Engineer: The target is the molybdopterin synthase sulfur carrier subunit from Bacteroidota, or a domain of it: MKVTIKYFGMIAETAGKSEEILDLKSGFSVQDLKDLQVQKYKIADPEAVQIAVNQDLNSNLDLKEGDEVAFLPPFAGG

The starting design is a 75-residue minibinder: NNLPPVSPAMMEYLQLLARILINQLKKAIADPEIKRKFATNIEQIAAYLEKYKDYPELKKDMKEIEALMKELNAQ

Co-folded model of the target and the binder:
């Protein structure tokens, strides 16, 4: 299945890109994708990274064909 | 207006945050568990976007956010 990933803020700088398309195995979860890309680009502070799927923070556990996944930096300290 | 310019990439980010907040607010209004679990995210995104509320590109979404925040707070 093909998904589009968008990176924002310092995450985009770390990844060296703002967007990419990945072809993932069926049943690949949102958390699996987060772990994969954190490891691939060595994204700092991965627990602070928020994931939105199709503009929704409480998205499905599994990714689907055509999903848009946003890697968002932390919104505030505190 | 006297608004400092923002880059196209920054405006895309702000518009995405606005859409995310609208979707989270609608769910939080309908589901007390989502309201509780995402209360901090809602507050943080809303506070961040407040700095940019007067940008024309965000006007519609910020108006919708204001209405949804009022509805959520009335619960």
């Amino acid at each position: 299945m093909k998904v589009t990933i968008k990176y924002f803020g310092m995450i985009a700088e770390t990844a060296g890109k703002s967007e990419e398309i990945l072809d993932l195995k069926s049943g690949f979860s949102v958390q699996d994708l987060k772990d994969l890309q954190v490891q691939k680009y060595k994204i700092a502070d991965p627990e602070a990274v928020q994931i939105a799927v199709n503009q929704d923070l409480n998205s499905n556990l599994d990714l689907k064909e055509g999903d848009e996944v946003a890697f968002l930096p932390p919104f505030a300290g505190g | 207006n006297n608004l400092p310019p923002v880059s196209p990439a920054m405006m895309e980010y702000l518009q995405l945050l606005a859409r995310i907040l609208i979707n989270q607010l609608k769910k939080a209004i309908a589901d007390p568990e989502i309201k509780r679990k995402f209360a901090t995210n809602i507050e943080q995104i809303a506070a961040y976007l407040e700095k940019y509320k007067d940008y024309p590109e965000l006007k519609k979404d910020m108006k919708e956010i204001e209405a949804l925040m009022k509805e959520l707070n009335a619960q």

Where do they meet?

Analyst: Every structure and binding outcome here comes from prediction, not measurement. The target offers strand residues Lys6, Phe8, Gln50, Ala52 and Leu72, a loop spanning Asn54 to Asn58, and another carrying Pro73, Phe75 and Ala76. The binder's first helix runs from target Lys6 to Asn58, while its second lies against target Leu57 and Phe75.

Engineer: The start is our reference until a step beats it. Is Arg19Thr worth pursuing for binding?

Analyst: Not for binding; the prediction is about the same. Threonine on the first helix rests against target Gln55, as arginine does. Elsewhere, binder Glu12 trades its salt bridge to target Lys6 for contact with Phe8, and binder Tyr13 reaches target Leu72. Arg19 stays.

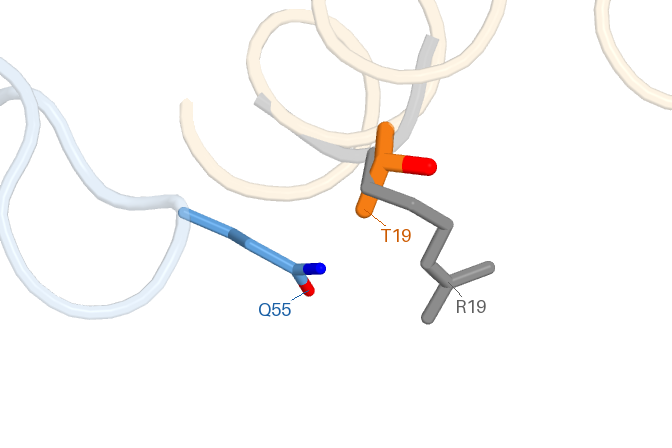
Arg19Thr beside target Gln55, with the old side chain gray, the new one orange and target residues blue. Dashes in these pictures mark polar contacts in a single prediction; a bond that most other predictions lack is treated as absent in the text.

Engineer: Will Ile45Lys let the binder engage the target more strongly?

Analyst: No, about as strongly in the prediction. This second-helix position still meets target Phe75, plausibly through lysine's hydrocarbon stem. Binder Gln24 and Asn41 lose target Leu57, and Asn41 its hydrogen bond to target Gln50, while binder Glu12 and Tyr13 gain target Phe8 and Leu72, respectively. The swap is dropped.

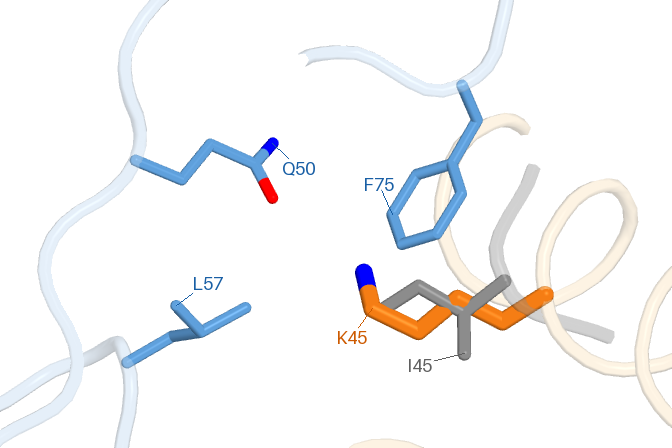
Ile45Lys with target Gln50, Leu57 and Phe75.

Engineer: Where does Gln24Trp stand relative to the reference?

Analyst: Behind it in predicted binding, so it is set aside. Gln24, on the first helix, lies against target Leu57. The variant cannot be placed reliably, so its contacts are unknown, but tryptophan may be too bulky beside that loop.

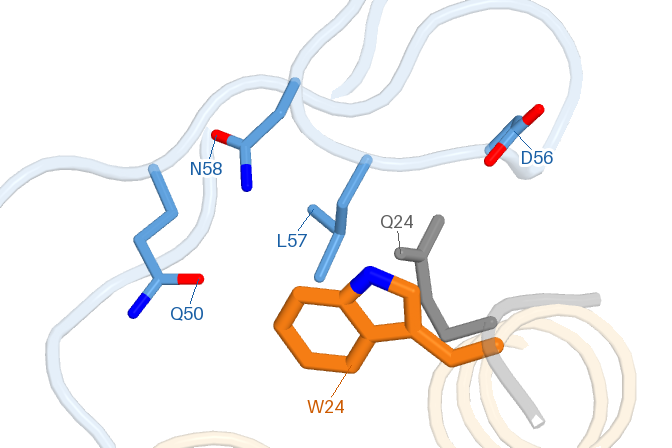
Gln24Trp with target Gln50, Asp56, Leu57 and Asn58.

Engineer: True or false: Ile20His with Ile34Val makes a weaker binder.

Analyst: True, it is predicted to be far weaker, with no dependable bound arrangement. Binder Ile20 nestles among target Ala52, Gln55 and Leu57, whereas Ile34, on the second helix, only grazes target Asn58. A polar ring at position 20 is the likelier cause, though the pair leaves that unproven. Neither swap is kept.

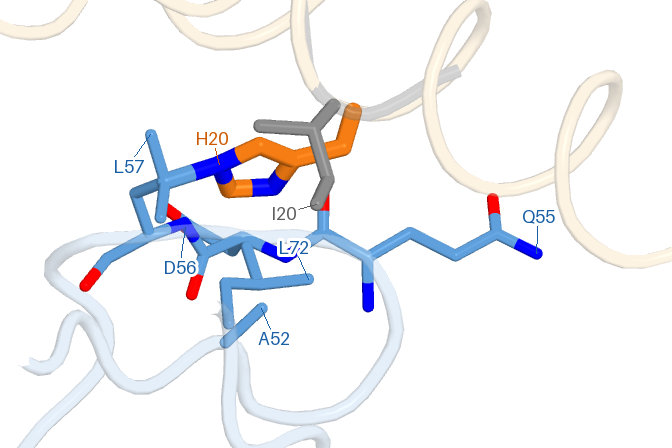
Ile20His with target Ala52, Gln55, Asp56, Leu57 and Leu72.

Engineer: Is Gln24Leu with Lys27Gln worth pursuing?

Analyst: Yes, it is predicted to bind far better and becomes the reference. Leu24 keeps the contact with target Leu57, now matching one nonpolar side chain to another. A turn along the first helix, Lys27's packing and salt bridge to target Asp56 give way to hydrogen bonds from Gln27 to target Asp56 and Asn58. Either swap, or both, could account for the gain.

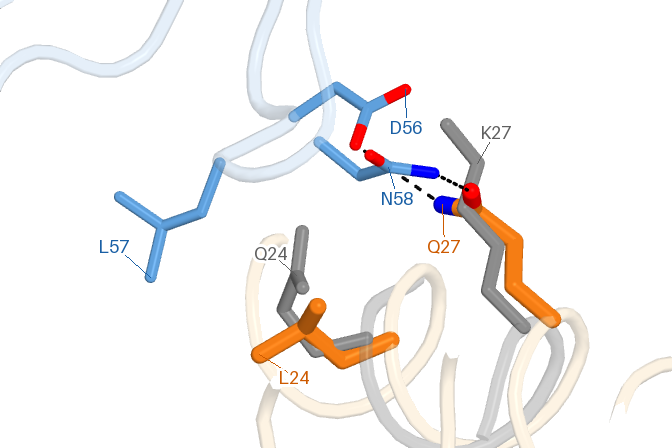
Gln24Leu and Lys27Gln with target Asp56, Leu57 and Asn58.

Engineer: Will Tyr48Ile let this reference engage more strongly?

Analyst: Yes, more strongly, as modelled. Tyr48, on the second helix, only skims target Phe75, while isoleucine settles against the ring. That closer nonpolar fit seems to outweigh the loss of binder Asn41's hydrogen bond to target Gln50. The reference now carries Leu24, Gln27 and Ile48.

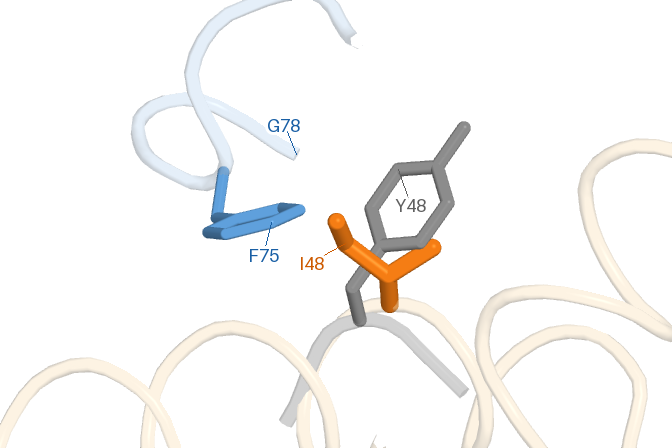
Tyr48Ile with target Phe75 and Gly78.

Engineer: Where does Leu16Val with Phe38Ile stand?

Analyst: Behind the reference in computed binding. On the first helix, Leu16 spans target Phe8 and Gln55, but valine reaches only Phe8. On the second, Phe38 covers target Leu57 and Asn58, but isoleucine merely brushes Asn58. Both smaller side chains give up packing, so either may be responsible, and both are dropped.

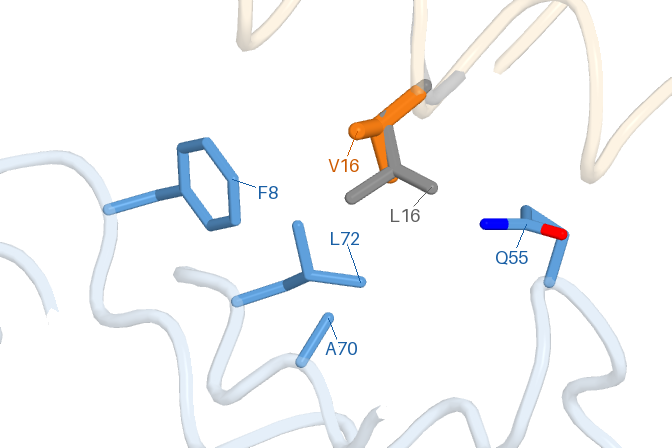
Leu16Val with target Phe8, Gln55, Ala70 and Leu72.

Engineer: True or false: Glu12Asp weakens binding.

Analyst: False; predicted binding barely shifts. Glu12, on the first helix, forms a salt bridge with target Lys6 and leans on Phe8. The shorter aspartate loses the bridge and hardly reaches the ring, suggesting these contacts are dispensable here. The reference keeps Glu12.

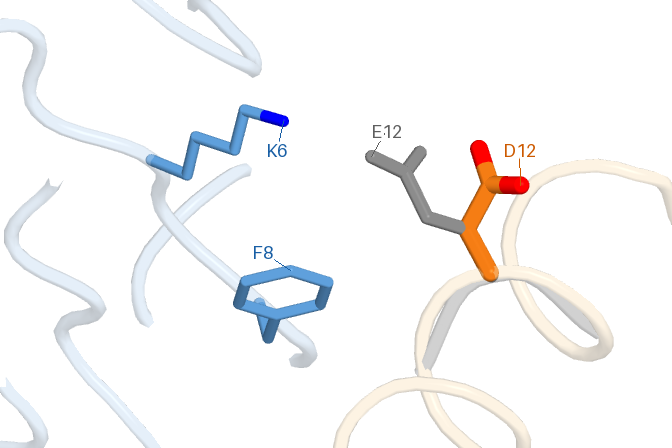
Glu12Asp with target Lys6 and Phe8.

Engineer: Is Ile20Gln with Asn41Tyr worth pursuing?

Analyst: No, it is predicted to bind far worse, and the reference stands. Binder Ile20 and Asn41 both contact target Leu57 beforehand; afterward, the placement is too uncertain to read. Burying a polar amide at position 20 could be costly, although the large tyrosine may also interfere.

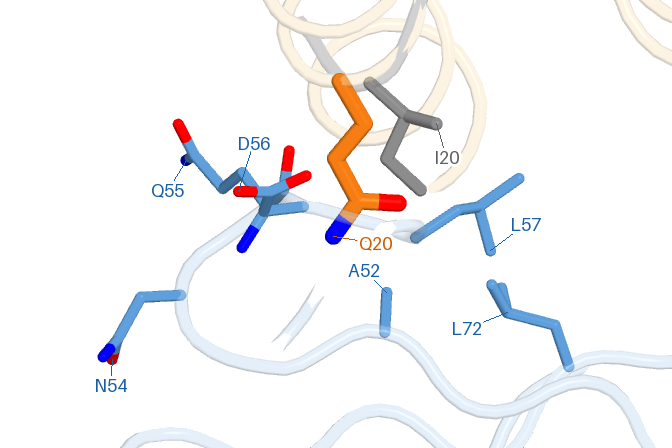
Ile20Gln, overlaid on the earlier design's pose, with target Ala52, Gln55, Leu57 and their neighbors.

Engineer: Will Leu24Ile with Asn41Thr engage the target more strongly?

Analyst: No, about as strongly, by the prediction. Both binder positions let go of target Leu57: Ile24 just brushes target Asn58, and Thr41 sits against target Phe75. The new packing may offset the loss. Neither swap carries forward.

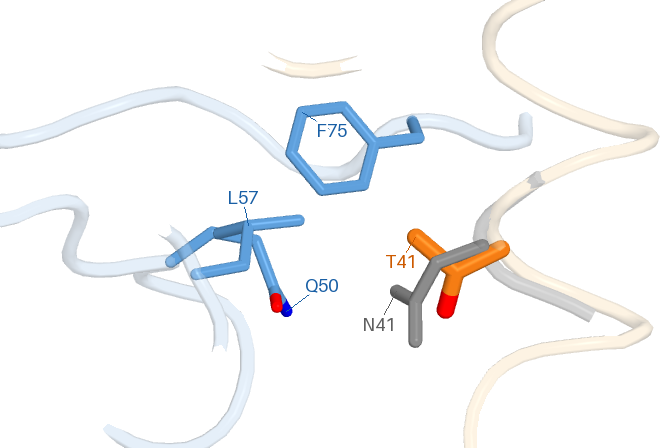
Asn41Thr with target Gln50, Leu57 and Phe75.

Engineer: Where does Thr40Ile stand against the reference?

Analyst: Level with it in modelled binding. Neither side chain at this second-helix position makes lasting contact with the target, so the added nonpolar surface probably has nothing to cover. Thr40 stays.

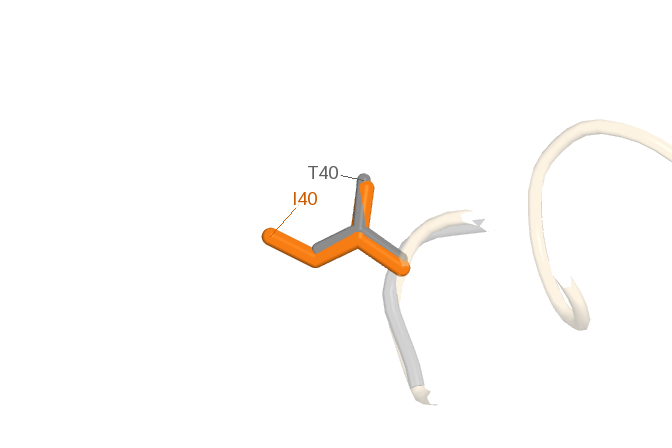
Thr40Ile, with no target residue near enough to draw.

Engineer: True or false: Tyr13Leu makes a weaker binder.

Analyst: True, it is expected to be weaker. From the first helix, Tyr13 spreads across target Phe8, Leu72 and Pro73. Leucine retains only Phe8, and binder Gln44 also loses target Ala76. This broad patch seems to need the ring's reach, and Tyr13 remains.

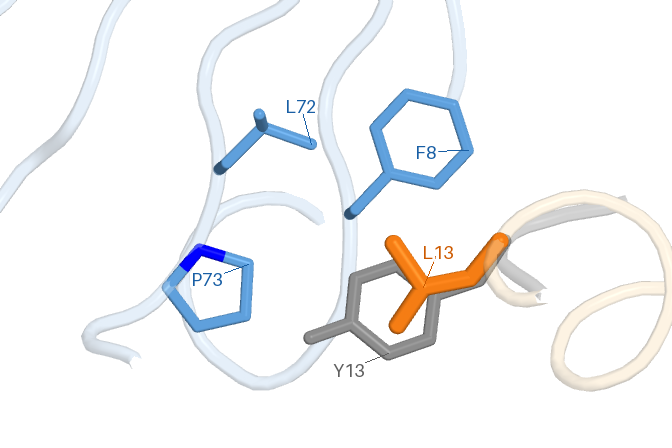
Tyr13Leu with target Phe8, Leu72 and Pro73.

Engineer: Is Glu12Asp with Asn41Lys worth pursuing?

Analyst: Not for binding, which is computed to be essentially unchanged. Asp12 again lacks the bridge to target Lys6. Lys41 leaves target Leu57, hydrogen-bonds to Gln50 and lies along Phe75. Since Glu12Asp alone is neutral, the exchange at binder position 41 looks roughly even too. Neither is adopted.

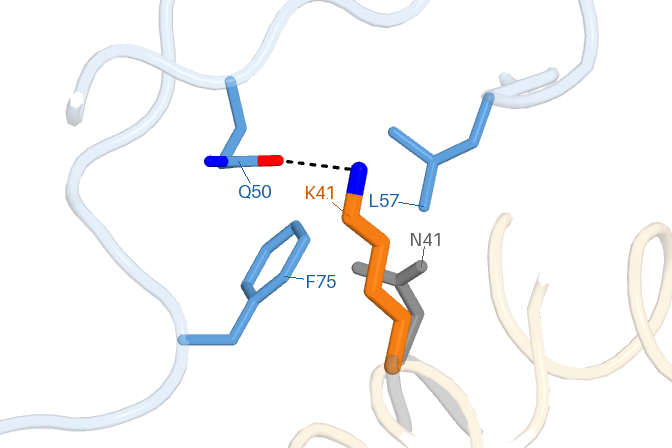
Asn41Lys with target Gln50, Leu57 and Phe75.

Engineer: Will Asn23Leu give stronger engagement?

Analyst: No, predicted strength is similar. Asn23, on the first helix, hydrogen-bonds to the backbone of target Gln55. Leucine cannot, and rests on target Asp56 instead, while binder Gln27 loses its bond to target Asn58. Packing may compensate for the lost polar contacts. Asn23 is retained.

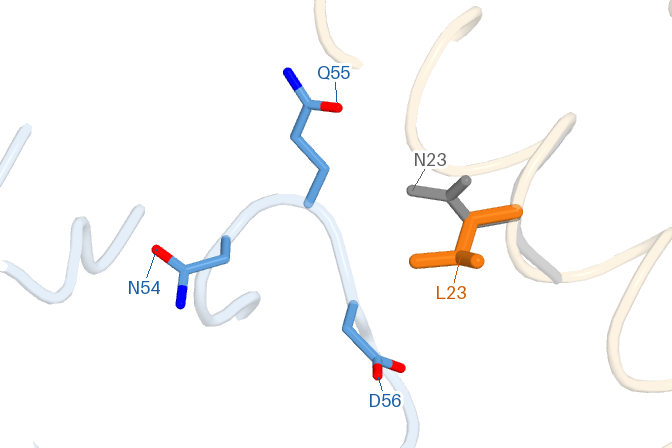
Asn23Leu with target Asn54, Gln55 and Asp56.

Engineer: Where does Ile20Lys with Phe38Met stand?

Analyst: Far behind the reference in predicted binding, so both swaps are discarded. Both original side chains press on target Leu57, and the variant yields no trustworthy complex. Lysine would bring a charge beside target Ala52 and Leu57, and methionine removes an aromatic face; this step cannot separate those effects.

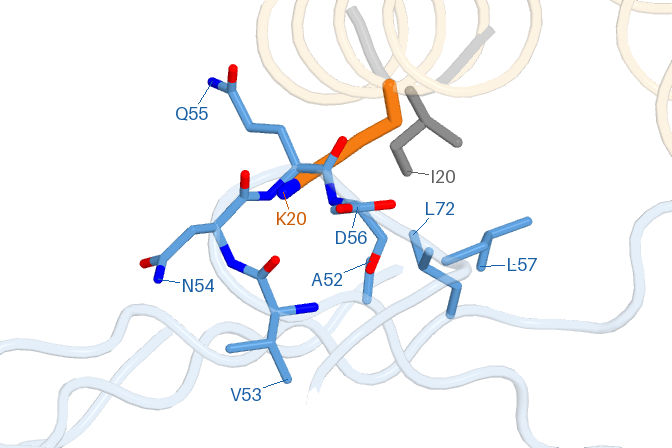
Ile20Lys, overlaid on the earlier design's pose, with target Ala52 through Leu57 and Leu72.

Engineer: True or false: Glu12Gln with Gln27Lys weakens binding.

Analyst: True, modelled binding is weaker. Gln12 loses the bridge to target Lys6 and scarcely meets Phe8. Lys27 regains its salt bridge to target Asp56 and bonds to the backbone of Asn58, replacing glutamine's hydrogen bonds. Glu12Asp sheds similar contacts harmlessly, which points toward position 27, but Gln12 also removes a negative charge. Neither swap is kept.

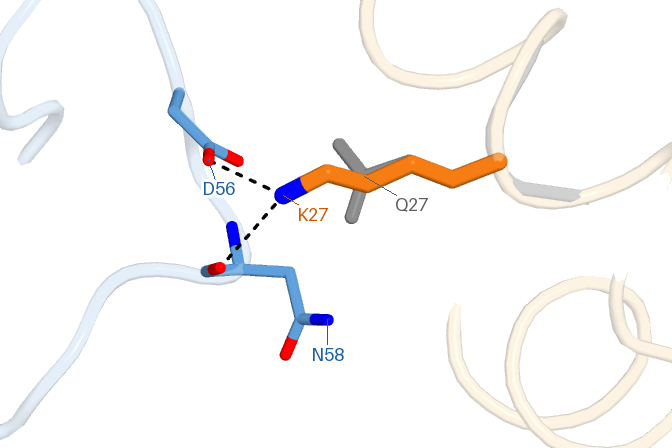
Gln27Lys with target Asp56 and Asn58.

Engineer: Is Arg19Leu worth pursuing?

Analyst: Not for binding; the prediction hardly moves, and Arg19 stays. Leucine contacts target Gln55 as arginine and threonine do, so this contact apparently needs no charge.

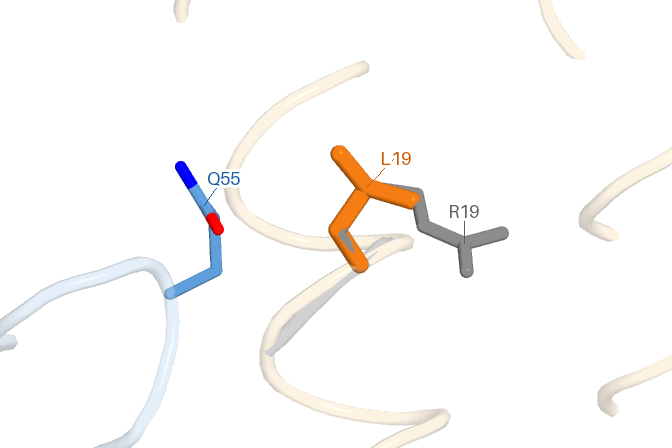
Arg19Leu with target Gln55.

Engineer: Which design comes out best overall?

Analyst: The one carrying Gln24Leu, Lys27Gln and Tyr48Ile, which has a confidently modelled interface and is predicted to bind far better than the start: NNLPPVSPAMMEYLQLLARILINLLKQAIADPEIKRKFATNIEQIAAILEKYKDYPELKKDMKEIEALMKELNAQ

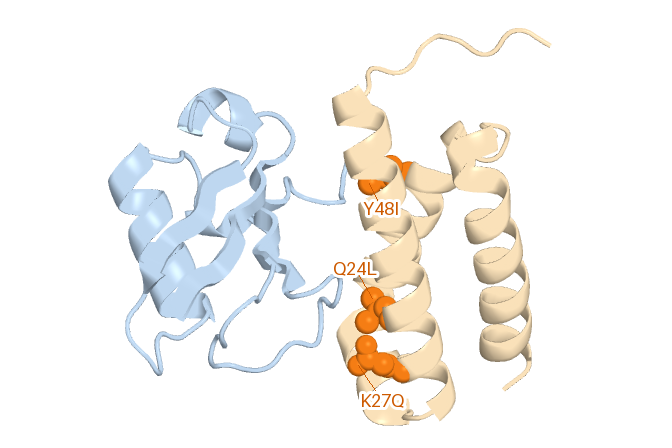
The whole final complex, with the target pale blue, the binder pale orange and side chains that differ from the start as orange spheres.

Engineer: What does this target want from a binder?

Analyst: The predictions favor nonpolar cover around target Ala52 and Leu57, supplied by binder Ile20, Leu24 and Phe38, with neutral Gln27 hydrogen-bonding to target Asp56 and Asn58. They also favor binder Tyr13's ring and Leu16's reach over the target Phe8 patch, and an aliphatic side chain, Ile48, against target Phe75. Support for positions 13 and 48 comes from single swaps; the other preferences rest on pairs. Binder positions 19, 23, 40 and 45 tolerate the swaps tried, as 12 does aspartate and 41 does threonine or lysine within pairs.

The predictions argue against tryptophan at binder position 24, leucine at 13, and shrinking 16 and 38 together. Above all, they disfavor polar or charged replacements for Ile20: each comes with a second swap, but every such variant falls far behind.